# Fitting a helical minibinder to a TCTP domain

A binding site that mixes hydrocarbon with charge poses a chemical problem. Nonpolar side chains benefit from being covered, whereas charged groups give up their water only at a cost. The target here, a TCTP domain-containing protein from Heterotrichida, presents such a mixture on a helical surface, and a 69-residue minibinder meets it with two helices of its own.

Target sequence: MKVYFDVFSNDELISDSYQITLEYNDVIMVVPSRMIAKGGDDVDIGRGNEFGGGGEDEAVDNTVERVNEIITGFSLQETSFTKKEYVAVAKAYMQKLKKFLTEQESPRINDFMQGATTFVKWVVANFDEFKFYTGANYDQSAMIVLSYYKNPEDEAPHFLFIKDGLREEKY

Starting binder sequence: QTEEELAAERSRQLQTLFQIPFAISEIEDKSDSKEAKKLVKILKKREKKQLKALERTIDEMEELRRRRQ

Structure prediction before any mutation:
Amino acid sequence: MKVYFDVFSNDELISDSYQITLEYNDVIMVVPSRMIAKGGDDVDIGRGNEFGGGGEDEAVDNTVERVNEIITGFSLQETSFTKKEYVAVAKAYMQKLKKFLTEQESPRINDFMQGATTFVKWVVANFDEFKFYTGANYDQSAMIVLSYYKNPEDEAPHFLFIKDGLREEKY
Amino acid sequence: QTEEELAAERSRQLQTLFQIPFAISEIEDKSDSKEAKKLVKILKKREKKQLKALERTIDEMEELRRRRQ
Repeated sequence: MKVYFDVFSNDELISDSYQITLEYNDVIMVVPSRMIAKGGDDVDIGRGNEFGGGGEDEAVDNTVERVNEIITGFSLQETSFTKKEYVAVAKAYMQKLKKFLTEQESPRINDFMQGATTFVKWVVANFDEFKFYTGANYDQSAMIVLSYYKNPEDEAPHFLFIKDGLREEKY
Repeated sequence: QTEEELAAERSRQLQTLFQIPFAISEIEDKSDSKEAKKLVKILKKREKKQLKALERTIDEMEELRRRRQ
């Protein structure tokens, strides 16, 4: 199992126990999620009206708090930005990460620059569709994780991480 | 003036804005001469101007959306 840590904050952000696909020149890790009952049960609450409204014994299920498995599992902290704030934060992060990758002599620098820039343009163009998170330490100068509902019928969002800003540890 | 024209301008402004930090980094990695430091200062000034231009484009697009609501 690989666990991924933010190279700047050292927050644990995600692991490969979740499905990971890559987009934007492999810069963006895309991870689907599920809503679960508080306490870690794999309860399908994407049809929450059916738990609360679909059966003849509805009243009991309405008291179960529902949380996102990735937000809870990695202690992601929701934050908010205006478009202008996000652009400024993203620019500073990309500059810092580019410097880091240069110091590491990474062969990925050009792919990172192109993929990250294209990604930010997409986020700004669709800004209202995204939610934004820090890791557990609330560090807005480190990676900002995003979420969005990739498909209109998804019951939970996909989470977006910047792969070049992560370091791996094998366990 | 159209929303589509402003979106295209925003896209170009973002592309340019994000290239400037990379250009600064390339210069700083290759040289710390007085000439390199002067060029970096010019690029930082250009970066500020480009950011302000982008912010104006964002503001214009938000104003258009408000008028359509």

Every structure and outcome below is a computed prediction, untested by experiment. Each mutant carries a replacement in the binder and is compared with the running best, initially the starting design. A replacement is carried forward only if it improves predicted binding.

## The central patch and its neighbors

The F22L mutant is set against the running best, and its predicted binding is far inferior. Binder F22, on the first helix, lies against target M94, K98 and M113; with leucine, the binder has no reliably predicted position. Leucine is still hydrophobic, so the loss suggests that the reach and flat face of the ring matter beside these methionines.

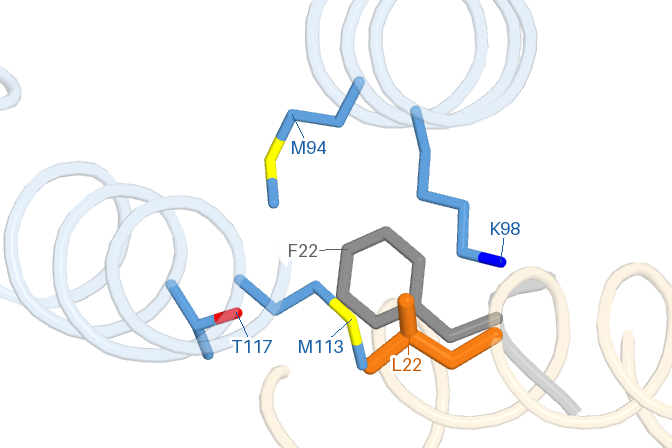
F22L is laid onto the earlier pose, with the old side chain gray, the new one orange, and target M94, K98, M113 and T117 blue. Throughout, dashed lines are the polar contacts of just the one model drawn; the description keeps to bonds found in a majority of the models.

For L54Y, predicted affinity is roughly retained from the running best. On the second helix, leucine and tyrosine both rest against target V87, although binder R10 loses its contact with target V124 in the mutant. There appears to be room for a ring here, but no reward for it, and leucine stays.

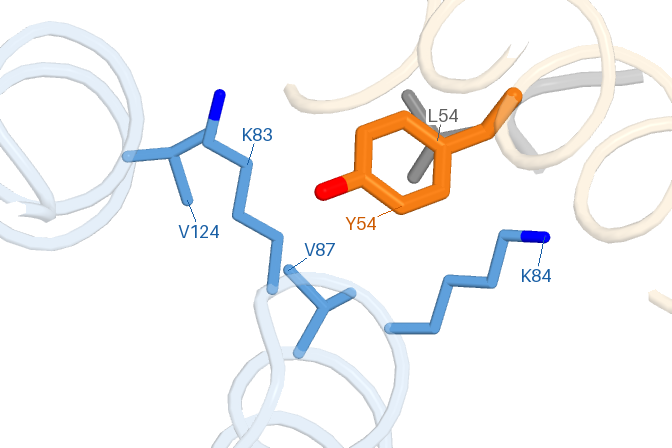
L54Y is shown with target K83, K84, V87 and V124.

L17Q is a large predicted loss for binding. Binder L17, on the first helix, leans on target K91, and the glutamine mutant cannot be placed with confidence. A lysine carries its charge at the end of a hydrocarbon stem, which leucine probably covers better than a polar amide can.

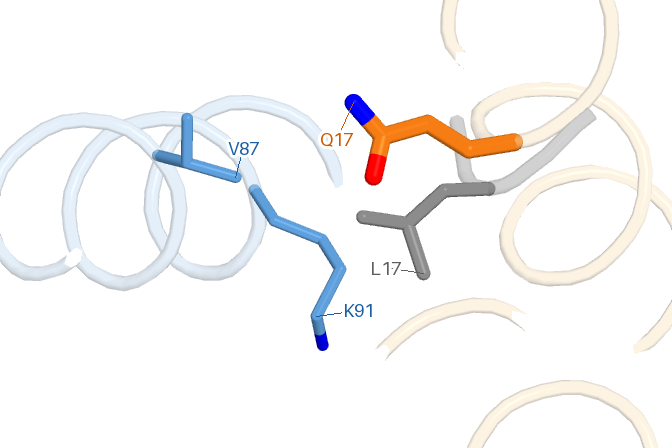
L17Q is overlaid on the earlier pose beside target V87 and K91.

The sequence containing F18I is predicted to bind the target far more loosely. Binder F18 occupies the middle of the site, among target A90, K91, M94, T117 and V120. No dependable arrangement emerges for isoleucine, whose shorter, branched side chain presumably cannot span the two target helices as the ring does.

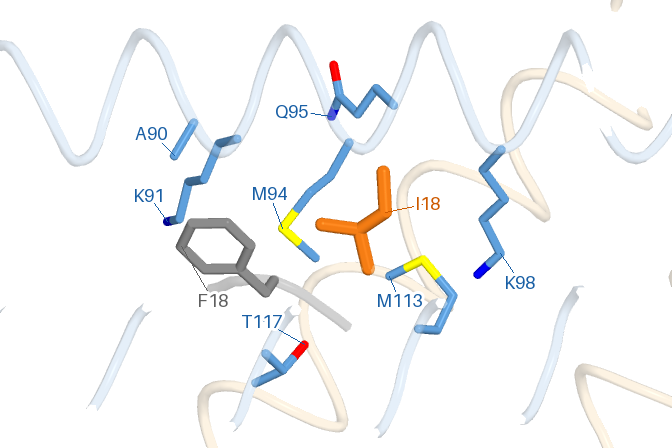
F18I appears with target A90, K91, M94 and T117.

Set against the running best, the L17G mutant proves far inferior in computed binding. Glycine removes the side chain that meets target K91, and the binding geometry becomes uncertain. Glycine may also loosen the helix, but the similar result with glutamine points to lost nonpolar contact as a shared cause.

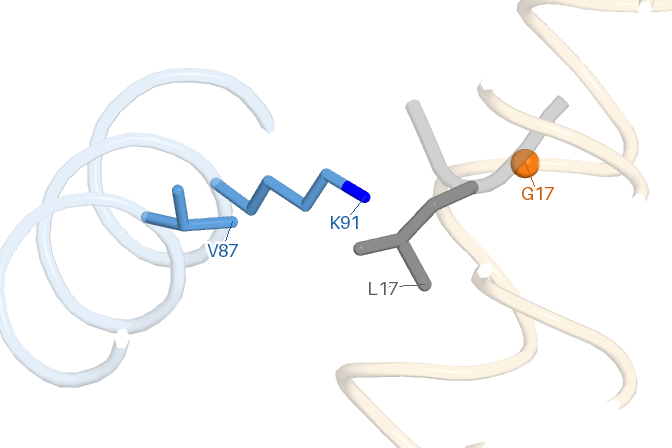
L17G is shown near target V87 and K91.

## The second helix and the flanking lysines

With E62I, predicted affinity is greatly diminished versus the running best. Binder E62 only grazes target K83, yet the isoleucine mutant has no well-defined place on the target. So slight a contact does not explain the result, though longer-range attraction between glutamate and the target's lysines may contribute.

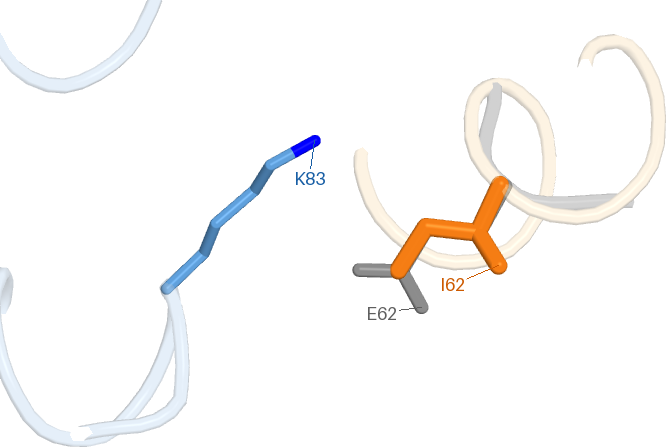
E62I is superimposed on the earlier pose near target K83.

E55A is a large loss for modelled binding. Binder E55 lies alongside target K84, and trimming it to alanine leaves the complex poorly defined. Alanine favors helices, so the likelier cause is lost contact or lost negative charge; this replacement removes both at once.

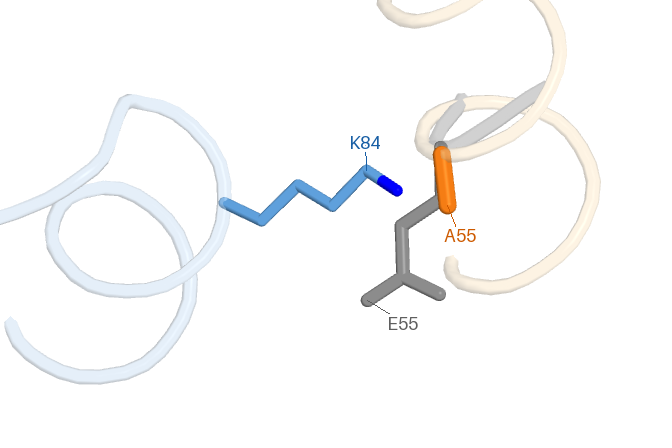
E55A is laid onto the earlier pose beside target K84.

The sequence containing L54N is expected to bind much more loosely. Binder L54 covers target V87, whereas asparagine yields no trustworthy pose. Since tyrosine is tolerated here, the position seems to need a substantial nonpolar surface, which a small amide cannot offer to valine.

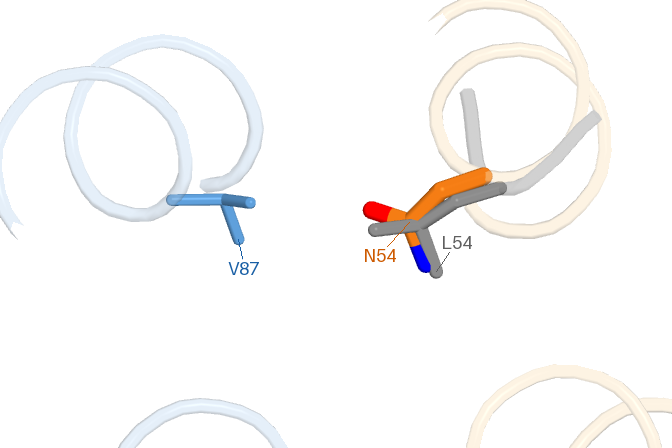
L54N is overlaid on the earlier pose next to target V87.

When the E47R mutant is set against the running best, its predicted binding is far inferior. Binder E47 rests against target K91 and forms a salt bridge with it, a close pairing of opposite charges. Arginine would turn that attraction into repulsion, a plausible reason why the mutant cannot be positioned reliably. The starting design remains the running best.

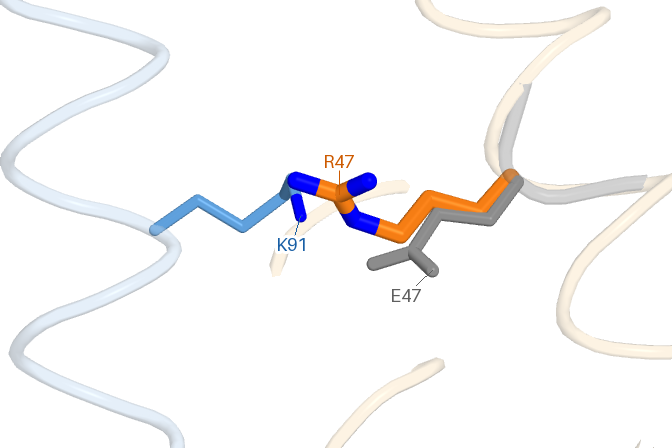
E47R is superimposed on the earlier pose beside target K91.

## Along the first helix

For L14I, predicted affinity is about retained. Binder L14 touches target V87, K121 and V124, while isoleucine keeps K121 and V124. Farther along, the salt bridge from binder D29 to target K98 disappears. Neither lost contact appears essential, and the replacement is not carried forward.

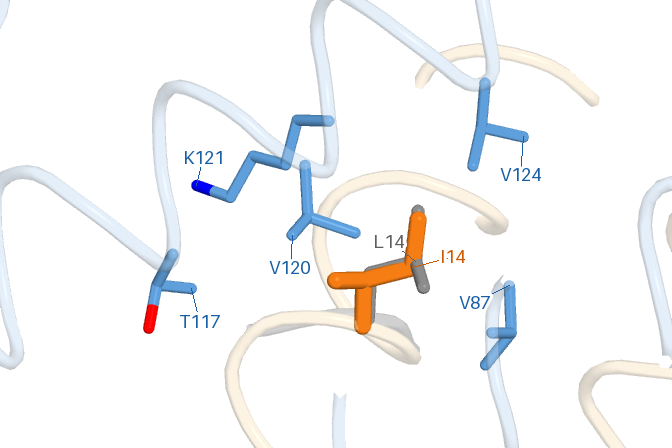
L14I is shown among target V87, V120, K121 and V124.

R10E is a large predicted gain for binding. Binder R10 lies against target V124 and A125 but holds its positive charge close to target K83. Glutamate gives up A125, keeps V124 and forms a salt bridge with K83; elsewhere, binder D29 comes to touch target T102. Exchanging repulsion for attraction is the likely source of the gain. This mutant becomes the running best, and E10 is carried forward.

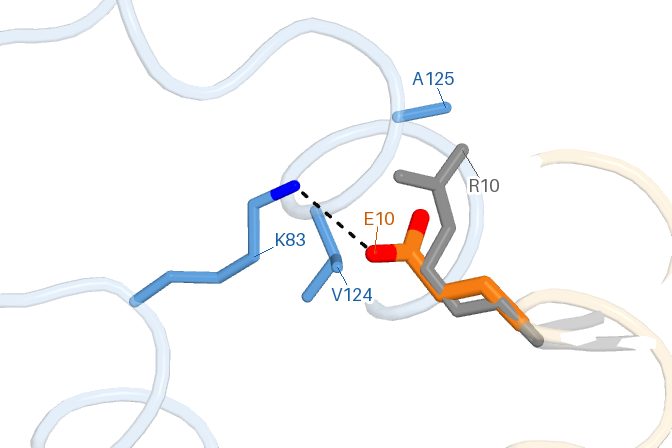
R10E appears with target K83, V124 and A125.

The sequence containing F18Y is predicted to bind with essentially unchanged tightness. In the running best, binder F18 contacts target A90, K91, M94 and V120. Tyrosine loses M94 but adds hydrogen bonds to the target backbone at V87 and K91. These bonds may merely repay the cost of taking a hydroxyl out of water. Phenylalanine stays, and the contrast with isoleucine suggests that the ring is the important feature.

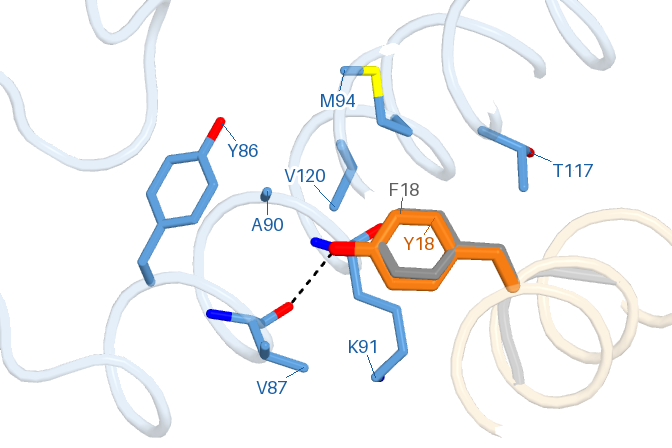
F18Y is shown with target V87, A90, K91, M94 and V120.

The S25G mutant is compared with the running best, and its computed binding is indistinguishable. Binder S25 touches target K98 and hydrogen-bonds to it, whereas glycine scarcely reaches it. The bond seems to be worth little, perhaps because water serves the lysine equally well. Serine is kept.

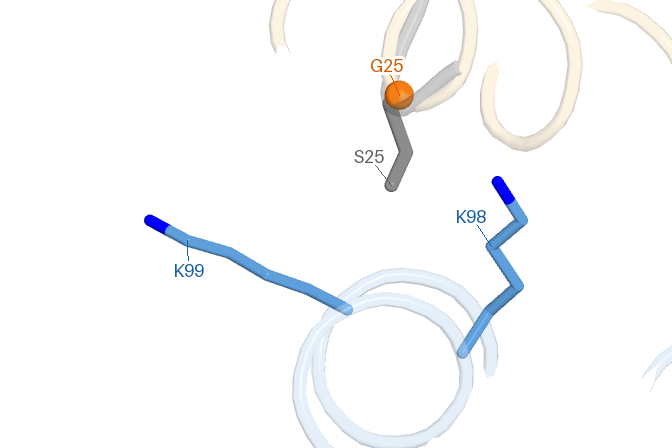
S25G is drawn beside target K98 and K99.

With F22M, predicted affinity is diminished versus the running best. Binder F22 now nestles among target M94, K98, F112 and M113, of which methionine keeps only K98 and M113. Binder F18 gains target T117, but binder P21 loses target K91, S25 no longer rests against target K98, and E26 loses its salt bridge to that lysine. Leucine and methionine both fall short, which suggests that a rigid aromatic ring fills this patch best and helps seat its neighbors.

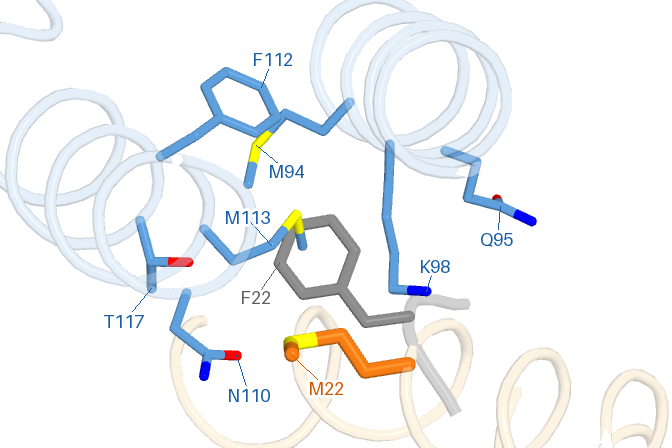
F22M appears among target M94, K98, F112 and M113.

L14Q is a predicted loss for binding. Glutamine keeps leucine's contacts with target K121 and V124 but loses V87. Binder S11 gains a hydrogen bond to target K121, while binder F18 trades target A90 for V87 and T117. Isoleucine also loses V87, without penalty, so the more likely fault is a polar amide held against nonpolar surface.

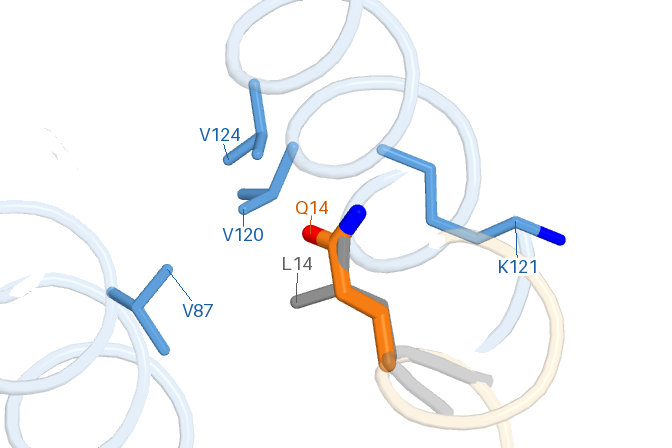
L14Q is shown with target V87, V120, K121 and V124.

The sequence containing L14V is expected to bind about as tightly as the running best. Valine exchanges target V87 for V120 and keeps K121 and V124. Binder Q15 also settles against target K121, and binder Q19 hydrogen-bonds to target T117. Taken together, the mutants at position 14 imply that nonpolar character matters more than exact shape. Leucine remains.

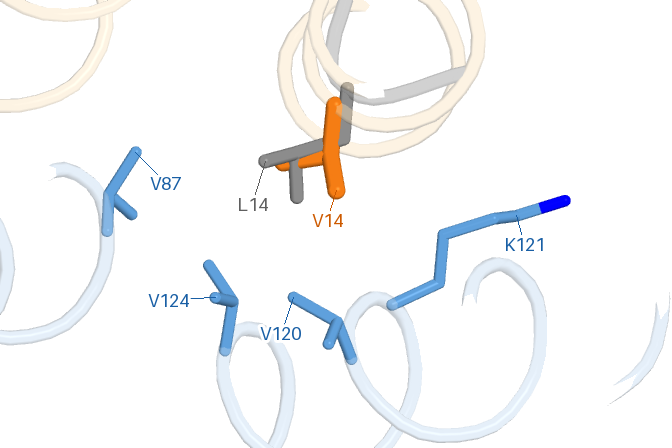
L14V is drawn among target V87, V120, K121 and V124.

## The rim of the interface

The D29A mutant is set against the running best, and its predicted binding is superior. Binder D29 forms a salt bridge with target K98 and touches target T102; alanine keeps only T102. Meanwhile, the backbone of binder F22 gains a hydrogen bond to target K98, and binder S25 hydrogen-bonds to the backbone of target Q95 and meets target K99. Alanine is smaller than aspartate and more favorable in a helix, so it may let this stretch sit closer. The mutant, carrying R10E+D29A, becomes the running best.

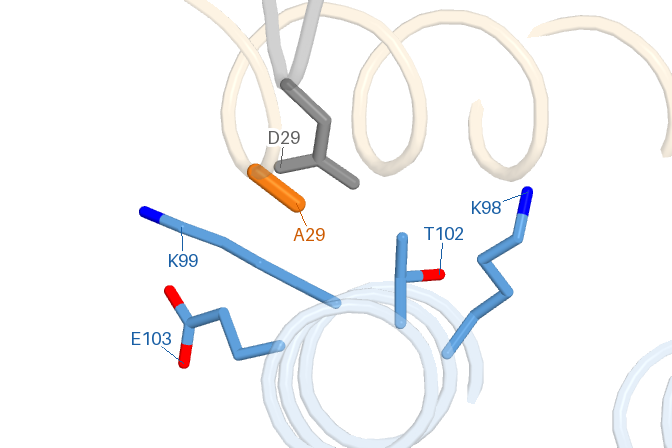
D29A appears with target K98, K99, T102 and E103.

For M61I, predicted affinity is approximately retained. Binder M61, on the second helix, only brushes target K83, and isoleucine makes no lasting contact with the target. Binder L54 also loses its contact with target V87, a caution that this contact alone may not explain the L54N result. Position 61 appears peripheral, and methionine stays.

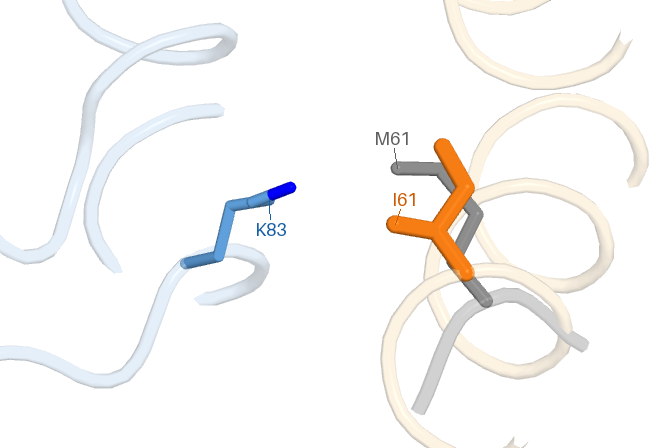
M61I is shown near target K83.

## The interface as a whole

The best design overall is R10E+D29A, which is predicted to bind far better than the starting design and has a confidently modelled interface.

Final binder sequence: QTEEELAAEESRQLQTLFQIPFAISEIEAKSDSKEAKKLVKILKKREKKQLKALERTIDEMEELRRRRQ

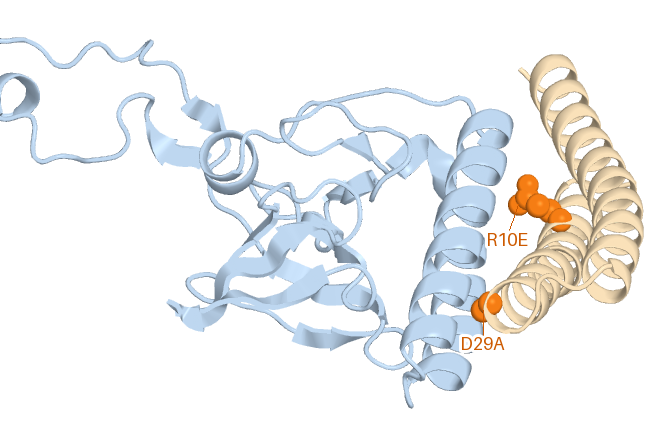
The final complex shows the target in pale blue and the binder in pale orange, with the changed side chains E10 and A29 as orange spheres.

The predictions favor an aromatic core on the binder's first helix. Position 18 takes phenylalanine or tyrosine beside target K91 and V120, and position 22 does best with phenylalanine against target M94, F112 and M113. Around this core they favor leucine, isoleucine or valine at binder position 14, leucine at 17, and leucine or tyrosine at 54.

At the edges, they favor glutamate at binder positions 10, 47 and 55, facing target K83, K91 and K84 respectively, and also at 62, where the reason is less clear. An acid is not preferred beside every lysine, however: binder position 29 does better with a small alanine than with a salt-bridging aspartate.

The binder replacements to avoid, on these predictions, are nonaromatic side chains at 18 and 22, polar amides at 14, 17 and 54, glycine at 17, nonpolar substitutes for E55 and E62, and positive charge facing target K83 or K91.